# Fitting an antibody to an acidic face of a clostridial copper chaperone

How does a binder cover a greasy patch that is ringed with charge? This site on a copper chaperone from Clostridia sets methionine, leucine and isoleucine among acids and asparagines, mostly on helices. Burying the nonpolar side chains is favorable, but polar neighbors that lose their water need new partners.

Target: MKISIKINNLNKSTDVTTIRNILTNEEGIVACEISKAKKEVQIVYDNLTISSEDIINLIEMAGYMIES

Starting antibody Fv: VH: QVQLVQSGAEVKKPGSSVKVSCKASGYISGGEFVSWVRQAPGQGLEYLGYIYPNVGYTNYNDKFKGRVTITADKSTSTAYMELSSLRSEDTAVYYCAREGVLKSSGYIYVWGQGTMVTVSS VL: DVVMTQSPLSLPVTLGQPASISCRSSQSLVNVLGNNYLYWFQQRPGQSPRRLIYKGSNLDSGVPDRFSGSGSGTDFTLKISRVEAEDVGVYYCMQMRQLPYTFGQGTKLEIK

A model of the two together, with the target as the first chain:
């Protein structure tokens, strides 16, 4: 499964590192691509292991505001 | 069922530090955050910060100006909160709380029993 | 910081009657998916807080269904359909939309 998430406050290189570390340390995340320029995270995941709602919860718990 | 057991009450002098522990019974699953909250006598709740133990990511309330350090030891299922440069207004009950934000964790939000920290000269 | 304002701060209630607690935030707590990052906690005398409601309206496990949460954006309400003696305590709303997370001042519920 693949989801694309836009994040309003994805502004710094440290935001990219933080989001990548939180996501890739979770079981079921296969890959993530983060664009600071587009304020976008693209995530490939195994939906039998982790849900899109779970992914959103992780990102928001880390203090990031999801736009779409 | 997860239970959080905190270290015992402490009496401290101004200018010193305190470190409170919070041990979870059972295994820490992915997506669990450990938060710290305090409550001064007769007052409301105040958020200190959290740790995501899986990667060690922390976030702190800027009100404490770097006086708070939150750590975790996954091997013992224990989180720690250290508050430095103690002042009398830091007298409070300090709580840890755990939230599982993944469906597989059951969305648990559990509080420890609290640790009274008294700061007096 | 997001300011959370509760009303009333003191709530004397007759047993068996309904109770209602308001919580207002200085900023919107809803995300683009419609999730409201507003939580309700109960603290009984001498006890740790306990979560009652998560994400605006979801009843936590083991919480009696006489409790309900409603509202969206900036205005939220906790309701108790029929107050029981065990409901005595202080109720807090909490926002988890924007760091640092913040609590309302608390509402002390008493049986009159």
């Amino acid at each position: 499964m693949k989801i694309s998430i836009k994040i309003n406050n994805l502004n710094k290189s440290t935001d990219v590192t933080t989001i990548r570390n939180i996501l890739t340390n979770e079981e079921g995340i296969v890959a993530c691509e983060i664009s600071k320029a587009k304020k976008e995270v693209q995530i490939v995941y195994d939906n039998l292991t982790i849900s899109s709602e779970d992914i959103i919860n992780l990102i928001e718990m880390a203090g990031y505001m999801i736009e779409s | 069922q997860v239970q959080l057991v905190q270290s015992g009450a402490e009496v401290k002098k101004p200018g010193s530090s305190v470190k409170v522990s919070c041990k979870a019974s059972g295994y820490i699953s992915g997506g669990e955050f450990v938060s710290w909250v305090r409550q001064a006598p007769g007052q409301g709740l105040e958020y200190l910060g959290y740790i995501y133990p899986n990667v060690g990511y922390t976030n702190y309330n800027d009100k404490f100006k770097g006086r708070v350090t939150i750590t975790a030891d996954k091997s013992t299922s224990t989180a720690y909160m250290e508050l430095s440069s103690l002042r009398s207004e830091d007298t409070a009950v300090y709580y840890c709380a755990r939230e599982g934000v993944l469906k597989s964790s059951g969305y648990i939000y559990v509080w420890g029993q609290g640790t009274m920290v008294t700061v007096s000269s | 910081d997001v300011v959370m304002t509760q009303s009333p701060l003191s709530l004397p209630v007759t047993l068996g009657q309904p109770a209602s607690i308001s919580c207002r935030s200085s900023q919107s707590l809803v995300n683009v998916l419609g999730n409201n990052y507003l939580y309700w906690f109960q603290q009984r005398p001498g006890q740790s807080p306990r979560r009652l409601i998560y994400k605006g309206s979801n009843l936590d496990s083991g919480v009696p269904d006489r409790f309900s949460g409603s509202g969206s954006g900036t205005d939220f309400t906790l309701k108790i359909s029929r107050v029981e003696a065990e409901d005595v305590g202080v109720y807090y709303c909490m926002q988890m939309r924007q760091l640092p997370y913040t609590f309302g001042q608390g509402t002390k519920l008493e049986i009159k």

All structures and effects on binding here are computed by a predictive model, not measured. HC and LC mark the antibody's heavy and light chains, and residues without a chain label are the target's. Numbering is sequential along each chain.

At the start, the HC loops lie over I22, E26 and L58, the LC loops surround E60, and both chains meet at M61. Each round ranks a variant against the current lead, initially the starting design.

## The rim around E60 and M65

What does LC R97H, in CDR-L3, do in round 1?

Result: It comes out level in the prediction and is not kept. Arginine forms a salt bridge with E60 and rests against M65, while histidine has no lasting partner. A new salt bridge between LC K55 and E53 may compensate.

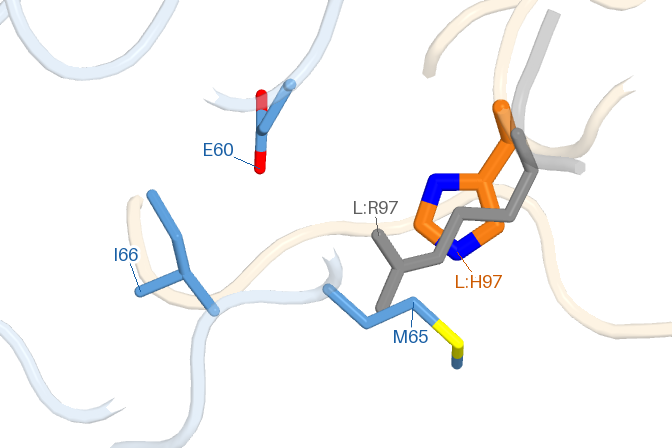
LC R97H near target E60, M65 and I66, with the old side chain gray, the new one orange and target residues blue. Each close-up shows one of several predicted models, with close polar atoms joined by dashes; the discussion ignores those that don't recur across predictions.

What if round 2 pairs LC V32L + LC R97M, in CDR-L1 and CDR-L3?

Result: The pair comes out behind in the prediction. Leucine touches E67 and S68 where valine touches I66 and E67, and methionine gives up both of arginine's contacts. Since round 1 tolerates that loss, the leucine is suspect, but neither replacement is isolated.

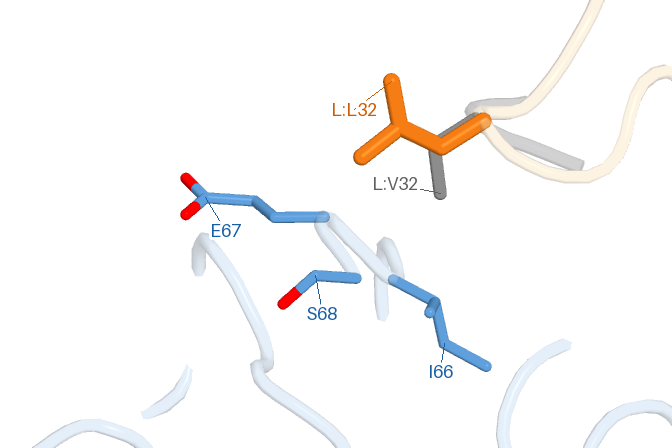
LC V32L beside target I66, E67 and S68.

## CDR-H2 and the helix bearing I22

How does HC Y52E fare in round 3?

Result: In the prediction it comes out far behind. Tyrosine lies against I22 and hydrogen-bonds to E26. The variant cannot be placed reliably, so its contacts are unknown, but glutamate would plausibly cover I22 poorly and repel E26.

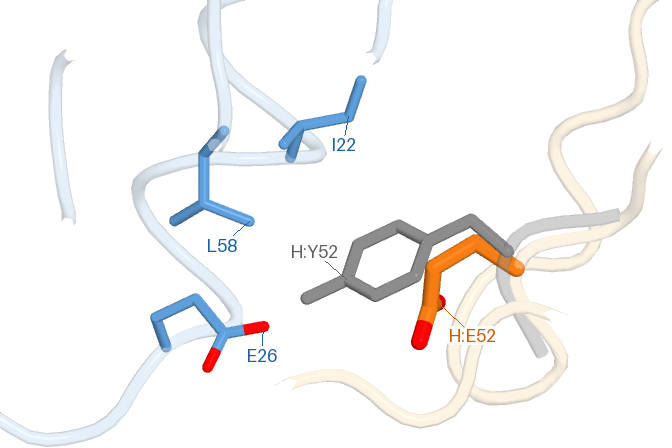
HC Y52E laid onto the earlier design's pose, with target I22, E26 and L58.

Round 4 tries HC Y57H: what follows from a smaller ring?

Result: It comes out ahead in the prediction and becomes the current lead. Histidine retains tyrosine's contacts with T18 and A62, including the hydrogen bond to the A62 backbone, and adds I22. The compact ring may fit better, although HC N54 loses its bond to E26.

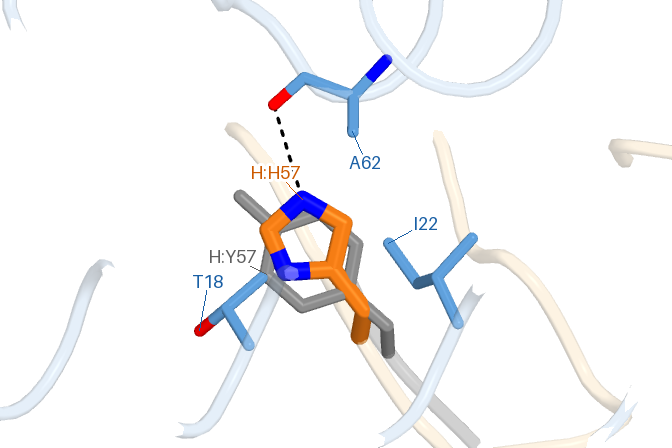
HC Y57H among target T18, I22 and A62.

What happens in round 5, when HC H57Y + HC E99H restores that tyrosine and alters CDR-H3?

Result: The prediction puts the pair level, so the current lead stays. Tyrosine holds only T18, giving up I22 and A62, while HC H99 settles against M61, which glutamate only grazes. A loss and a gain may cancel.

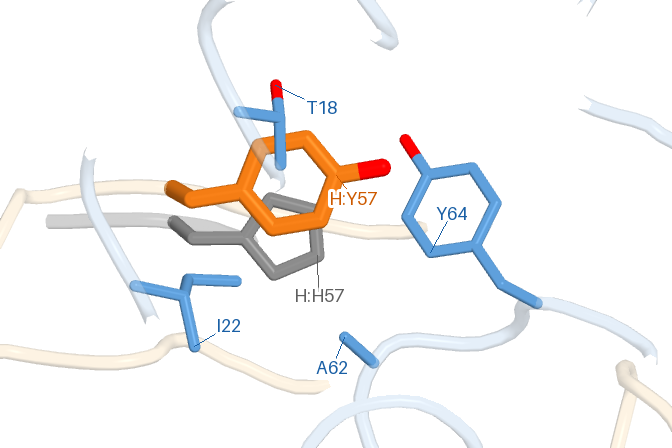
HC H57Y with target T18, I22, A62 and Y64.

## Along the helix from E53 to M61

How does the site respond to two acids in CDR-L1, LC N35D + LC Y37E, in round 6?

Result: This variant comes out behind in the prediction. The asparagine's hydrogen bond to E53 disappears, as do the tyrosine's to N57 and E60, and the new glutamate merely brushes N57. Trading hydrogen-bond donors for negative charges probably suits this acidic stretch poorly.

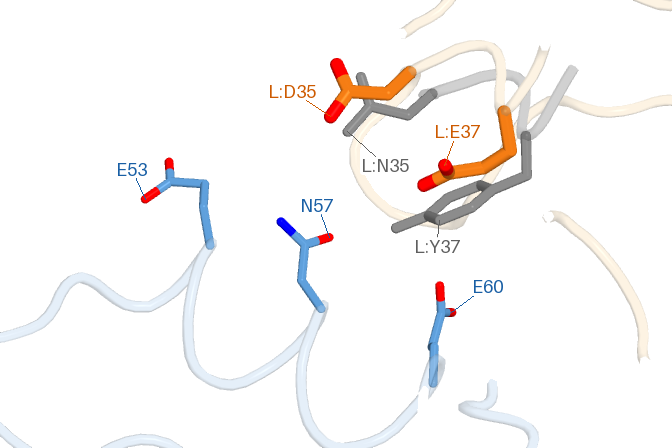
LC N35D + LC Y37E opposite target E53, N57 and E60.

What about LC Y101H, in CDR-L3, for round 7?

Result: Histidine comes out ahead in the prediction and joins HC Y57H in the current lead. Both rings rest on M61. Elsewhere LC L99 reaches G63 and HC N54 regains E26, while HC H57 lets go of A62. These mixed shifts offer no clear explanation.

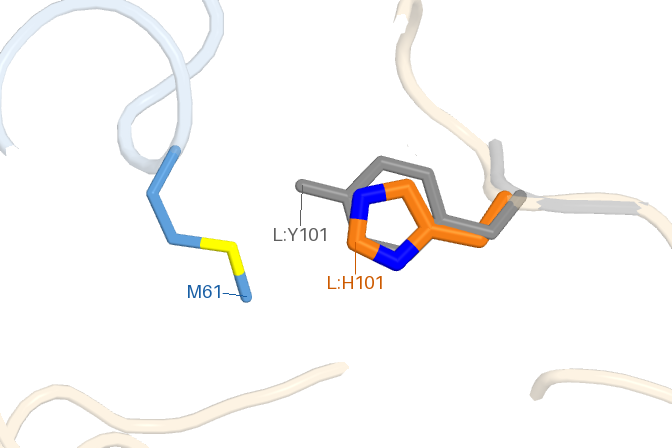
LC Y101H next to target M61.

## The heavy-chain loops around N25

Where does round 8 land with HC F33I + HC N54S, in CDR-H1 and CDR-H2?

Result: It comes out about even in the prediction, and neither replacement is kept. Isoleucine scarcely reaches M61, which phenylalanine covers, and serine hydrogen-bonds to N25 where asparagine bonds to E26. Bonds to N57 also vanish, so the contacts leave the tie unexplained.

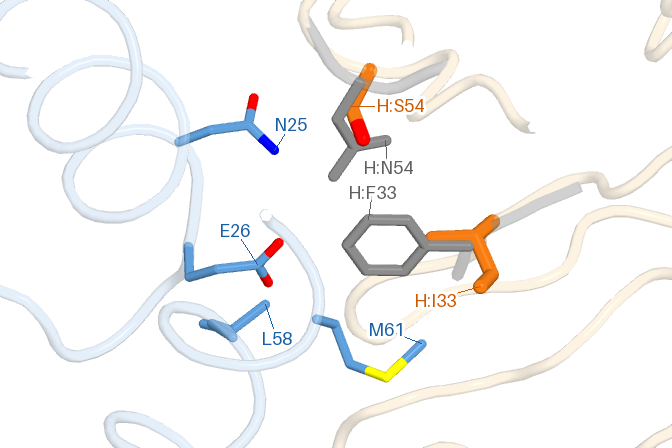
HC F33I + HC N54S with target N25, E26, L58 and M61.

In those same loops, what does round 9's HC S29K + HC V55H bring?

Result: Together they come out ahead in the prediction, and both enter the current lead. Valine leans on N21, I22 and N25, whereas histidine concentrates on N21 and hydrogen-bonds to it. HC Y52 also gains a bond to the I22 backbone. Lysine, like serine, has no stable contact, but its charge may suit the acidic surface, so the credit cannot be assigned.

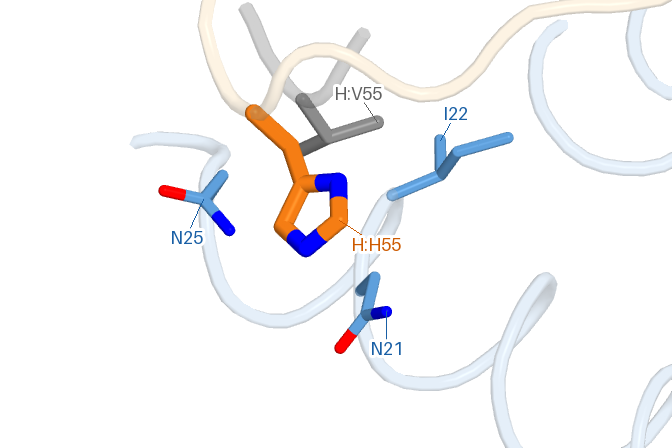
HC V55H facing target N21, I22 and N25.

What does a purely nonpolar side chain, HC Y52L, do in round 10?

Result: Leucine comes out behind in the prediction. It still touches I22, but loses N25, E26 and tyrosine's hydrogen bonds. Alongside round 3, this suggests the position needs both a broad ring and a hydrogen-bond donor.

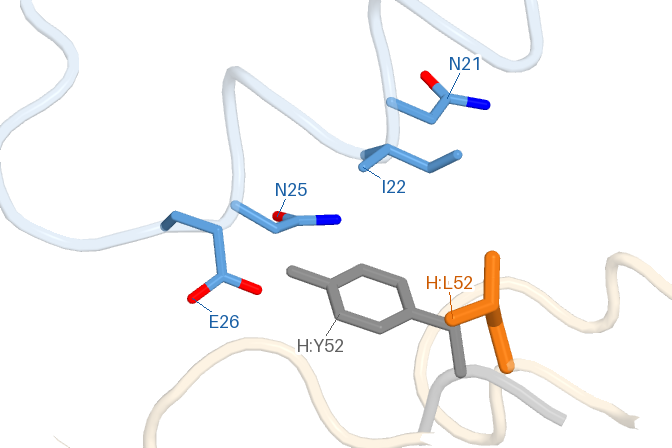
HC Y52L with target N21, I22, N25 and E26.

## The light chain at E60

How do two positive charges in CDR-L1, LC N31K + LC L33R, fare in round 11?

Result: In the prediction they come out behind. Lysine only skims E60, losing asparagine's hydrogen bond, and arginine keeps leucine's contact with I56 but not E53. Neither forms a salt bridge, so opposite charge apparently cannot substitute for fit here.

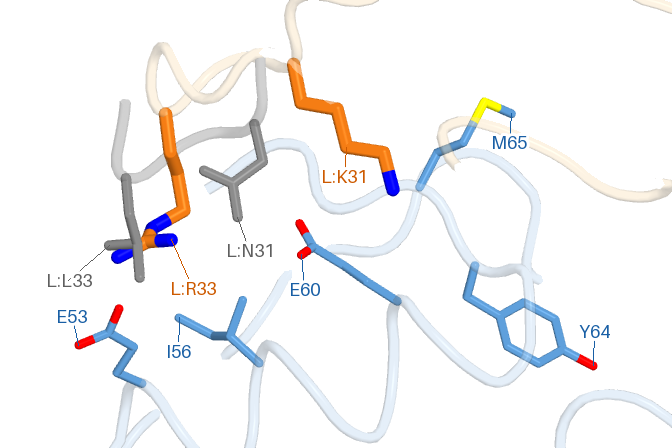
LC N31K + LC L33R near target E53, I56, E60, Y64 and M65.

And if round 12 removes a positive charge with LC R97L?

Result: The variant comes out level in the prediction and is set aside. Leucine hardly reaches E60 and leaves M65, which LC Q98 picks up. As in round 1, the salt bridge looks dispensable.

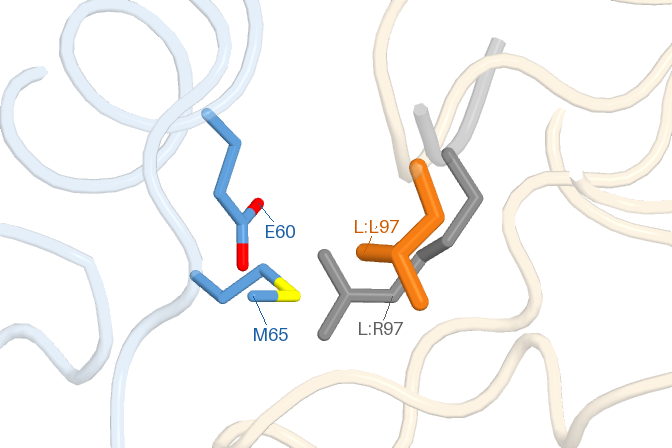
LC R97L beside target E60 and M65.

## The patch at L58 and its borders

What comes of enlarging two CDR-H1 residues in round 13, with HC G30R + HC F33W?

Result: The bulkier loop comes out behind in the prediction. Where glycine grazes E26, arginine forms salt bridges with E26 and E27. Tryptophan keeps M61 but loses L58, and the hydrogen bonds from HC G31 to E26 and HC Y52 to I22 disappear. Either replacement could be unsettling its neighbors.

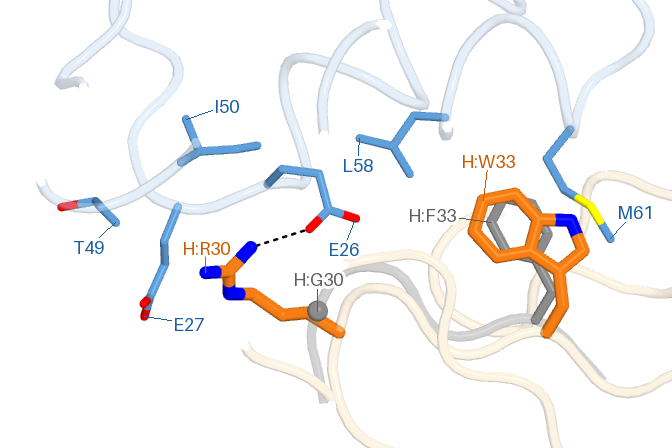
HC G30R + HC F33W with target E26, E27, T49, I50, L58 and M61.

What if round 14 instead shrinks a side chain, with HC F33A?

Result: Alanine comes out far behind in the prediction. It reaches neither L58 nor M61, and HC Y52 loses I22 and N25. Phenylalanine seems both to cover the patch and to brace that tyrosine. Round 8 hints that isoleucine's bulk can suffice, at least alongside HC N54S.

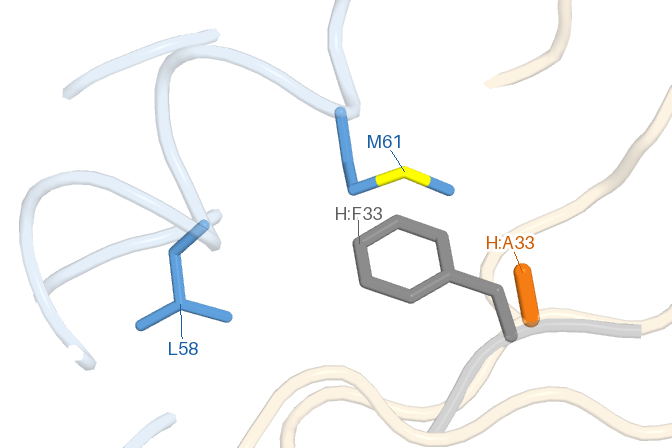
HC F33A opposite target L58 and M61.

How does round 15's HC H55Y + LC K55S, in CDR-H2 and CDR-L2, compare?

Result: The prediction has it even with the current lead, which stays. Tyrosine touches N21 without histidine's hydrogen bond, and serine drops lysine's salt bridge to E53. Neither bond appears essential, a caution against crediting round 9 to the N21 bond.

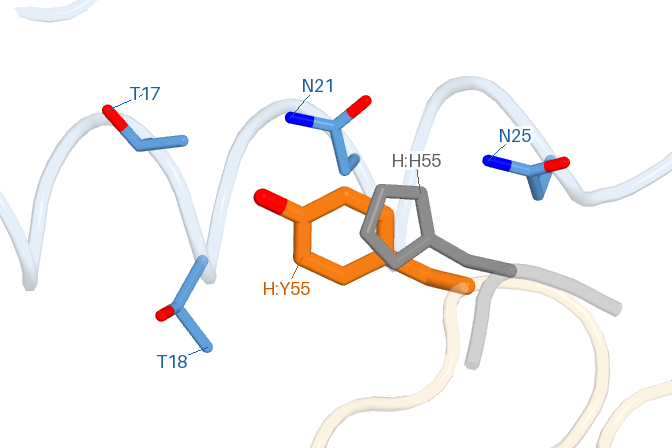
HC H55Y near target T17, T18, N21 and N25.

What does HC L102R + LC H101F, in CDR-H3 and CDR-L3, do in round 16?

Result: This combination comes out far behind in the prediction. Arginine abandons leucine's contact with L58 for a salt bridge to E26 and bonds to the E27 and T49 backbones, while phenylalanine stays on M61 as histidine does. HC G31, HC F33 and HC Y52 all lose contacts. Arginine may be disrupting them, though its effect is not isolated.

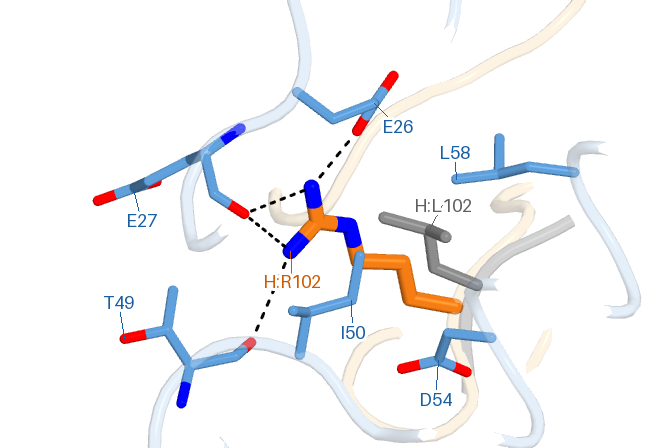
HC L102R among target E26, E27, T49, I50, D54 and L58.

And how does HC L102Y alone fare in round 17?

Result: It comes out behind in the prediction. Tyrosine preserves leucine's contacts with D54 and L58, adding I50 and a hydrogen bond to E26. Yet HC G31 again loses E26, and HC Y52 its bond to I22, suggesting that the new contacts displace better ones.

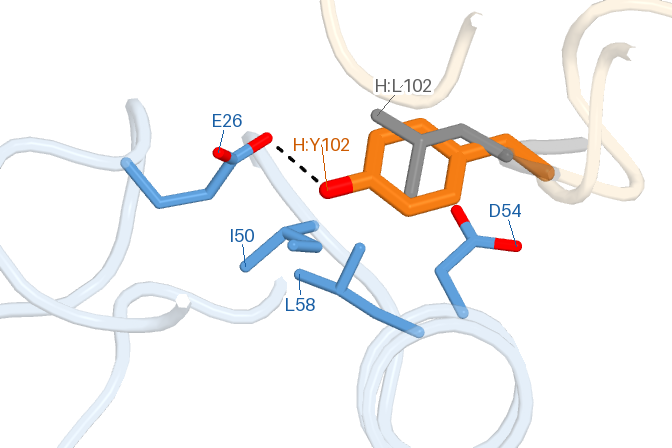
HC L102Y with target E26, I50, D54 and L58.

## The whole interface

The best of the series is the round 9 design, carrying HC S29K + HC V55H + HC Y57H + LC Y101H. It comes out far ahead of the start in the prediction, with a confidently modelled interface.

Final design: VH: QVQLVQSGAEVKKPGSSVKVSCKASGYIKGGEFVSWVRQAPGQGLEYLGYIYPNHGHTNYNDKFKGRVTITADKSTSTAYMELSSLRSEDTAVYYCAREGVLKSSGYIYVWGQGTMVTVSS VL: DVVMTQSPLSLPVTLGQPASISCRSSQSLVNVLGNNYLYWFQQRPGQSPRRLIYKGSNLDSGVPDRFSGSGSGTDFTLKISRVEAEDVGVYYCMQMRQLPHTFGQGTKLEIK

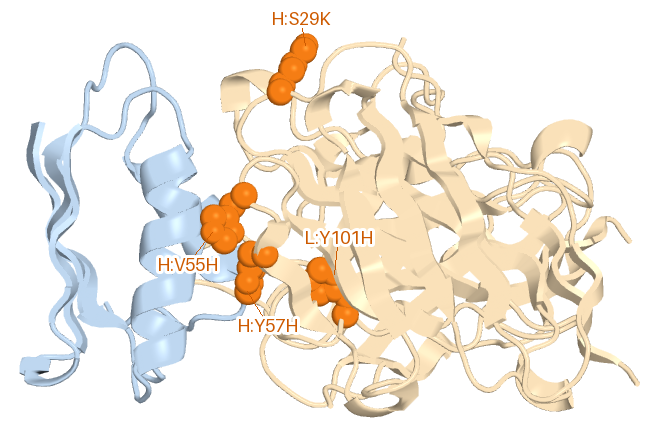
The final complex, with the target pale blue, the binder pale orange and side chains that differ from the start as orange spheres.

So what does this target want? The predictions favor nonpolar cover for L58 and M61, supplied by phenylalanine at HC 33, valine at HC 101 and leucine at HC 102, beside a tyrosine at HC 52 that spans I22 and E26. They prefer histidine to tyrosine at HC 57 and LC 101, and favor HC K29 with HC H55 as a pair. Facing E53, N57 and E60, they favor the neutral donors LC N31, LC N35 and LC Y37, although that evidence comes from paired replacements. The salt bridges from LC R97 and LC K55 seem optional.

For predicted binding, avoid acids facing the target's acids, a tiny side chain at HC 33, and loss of the tyrosine at HC 52. Be wary, too, of long side chains reaching for E26 from HC 30 or HC 102: each such variant gains a bond there, loses existing ones and comes out behind in the prediction.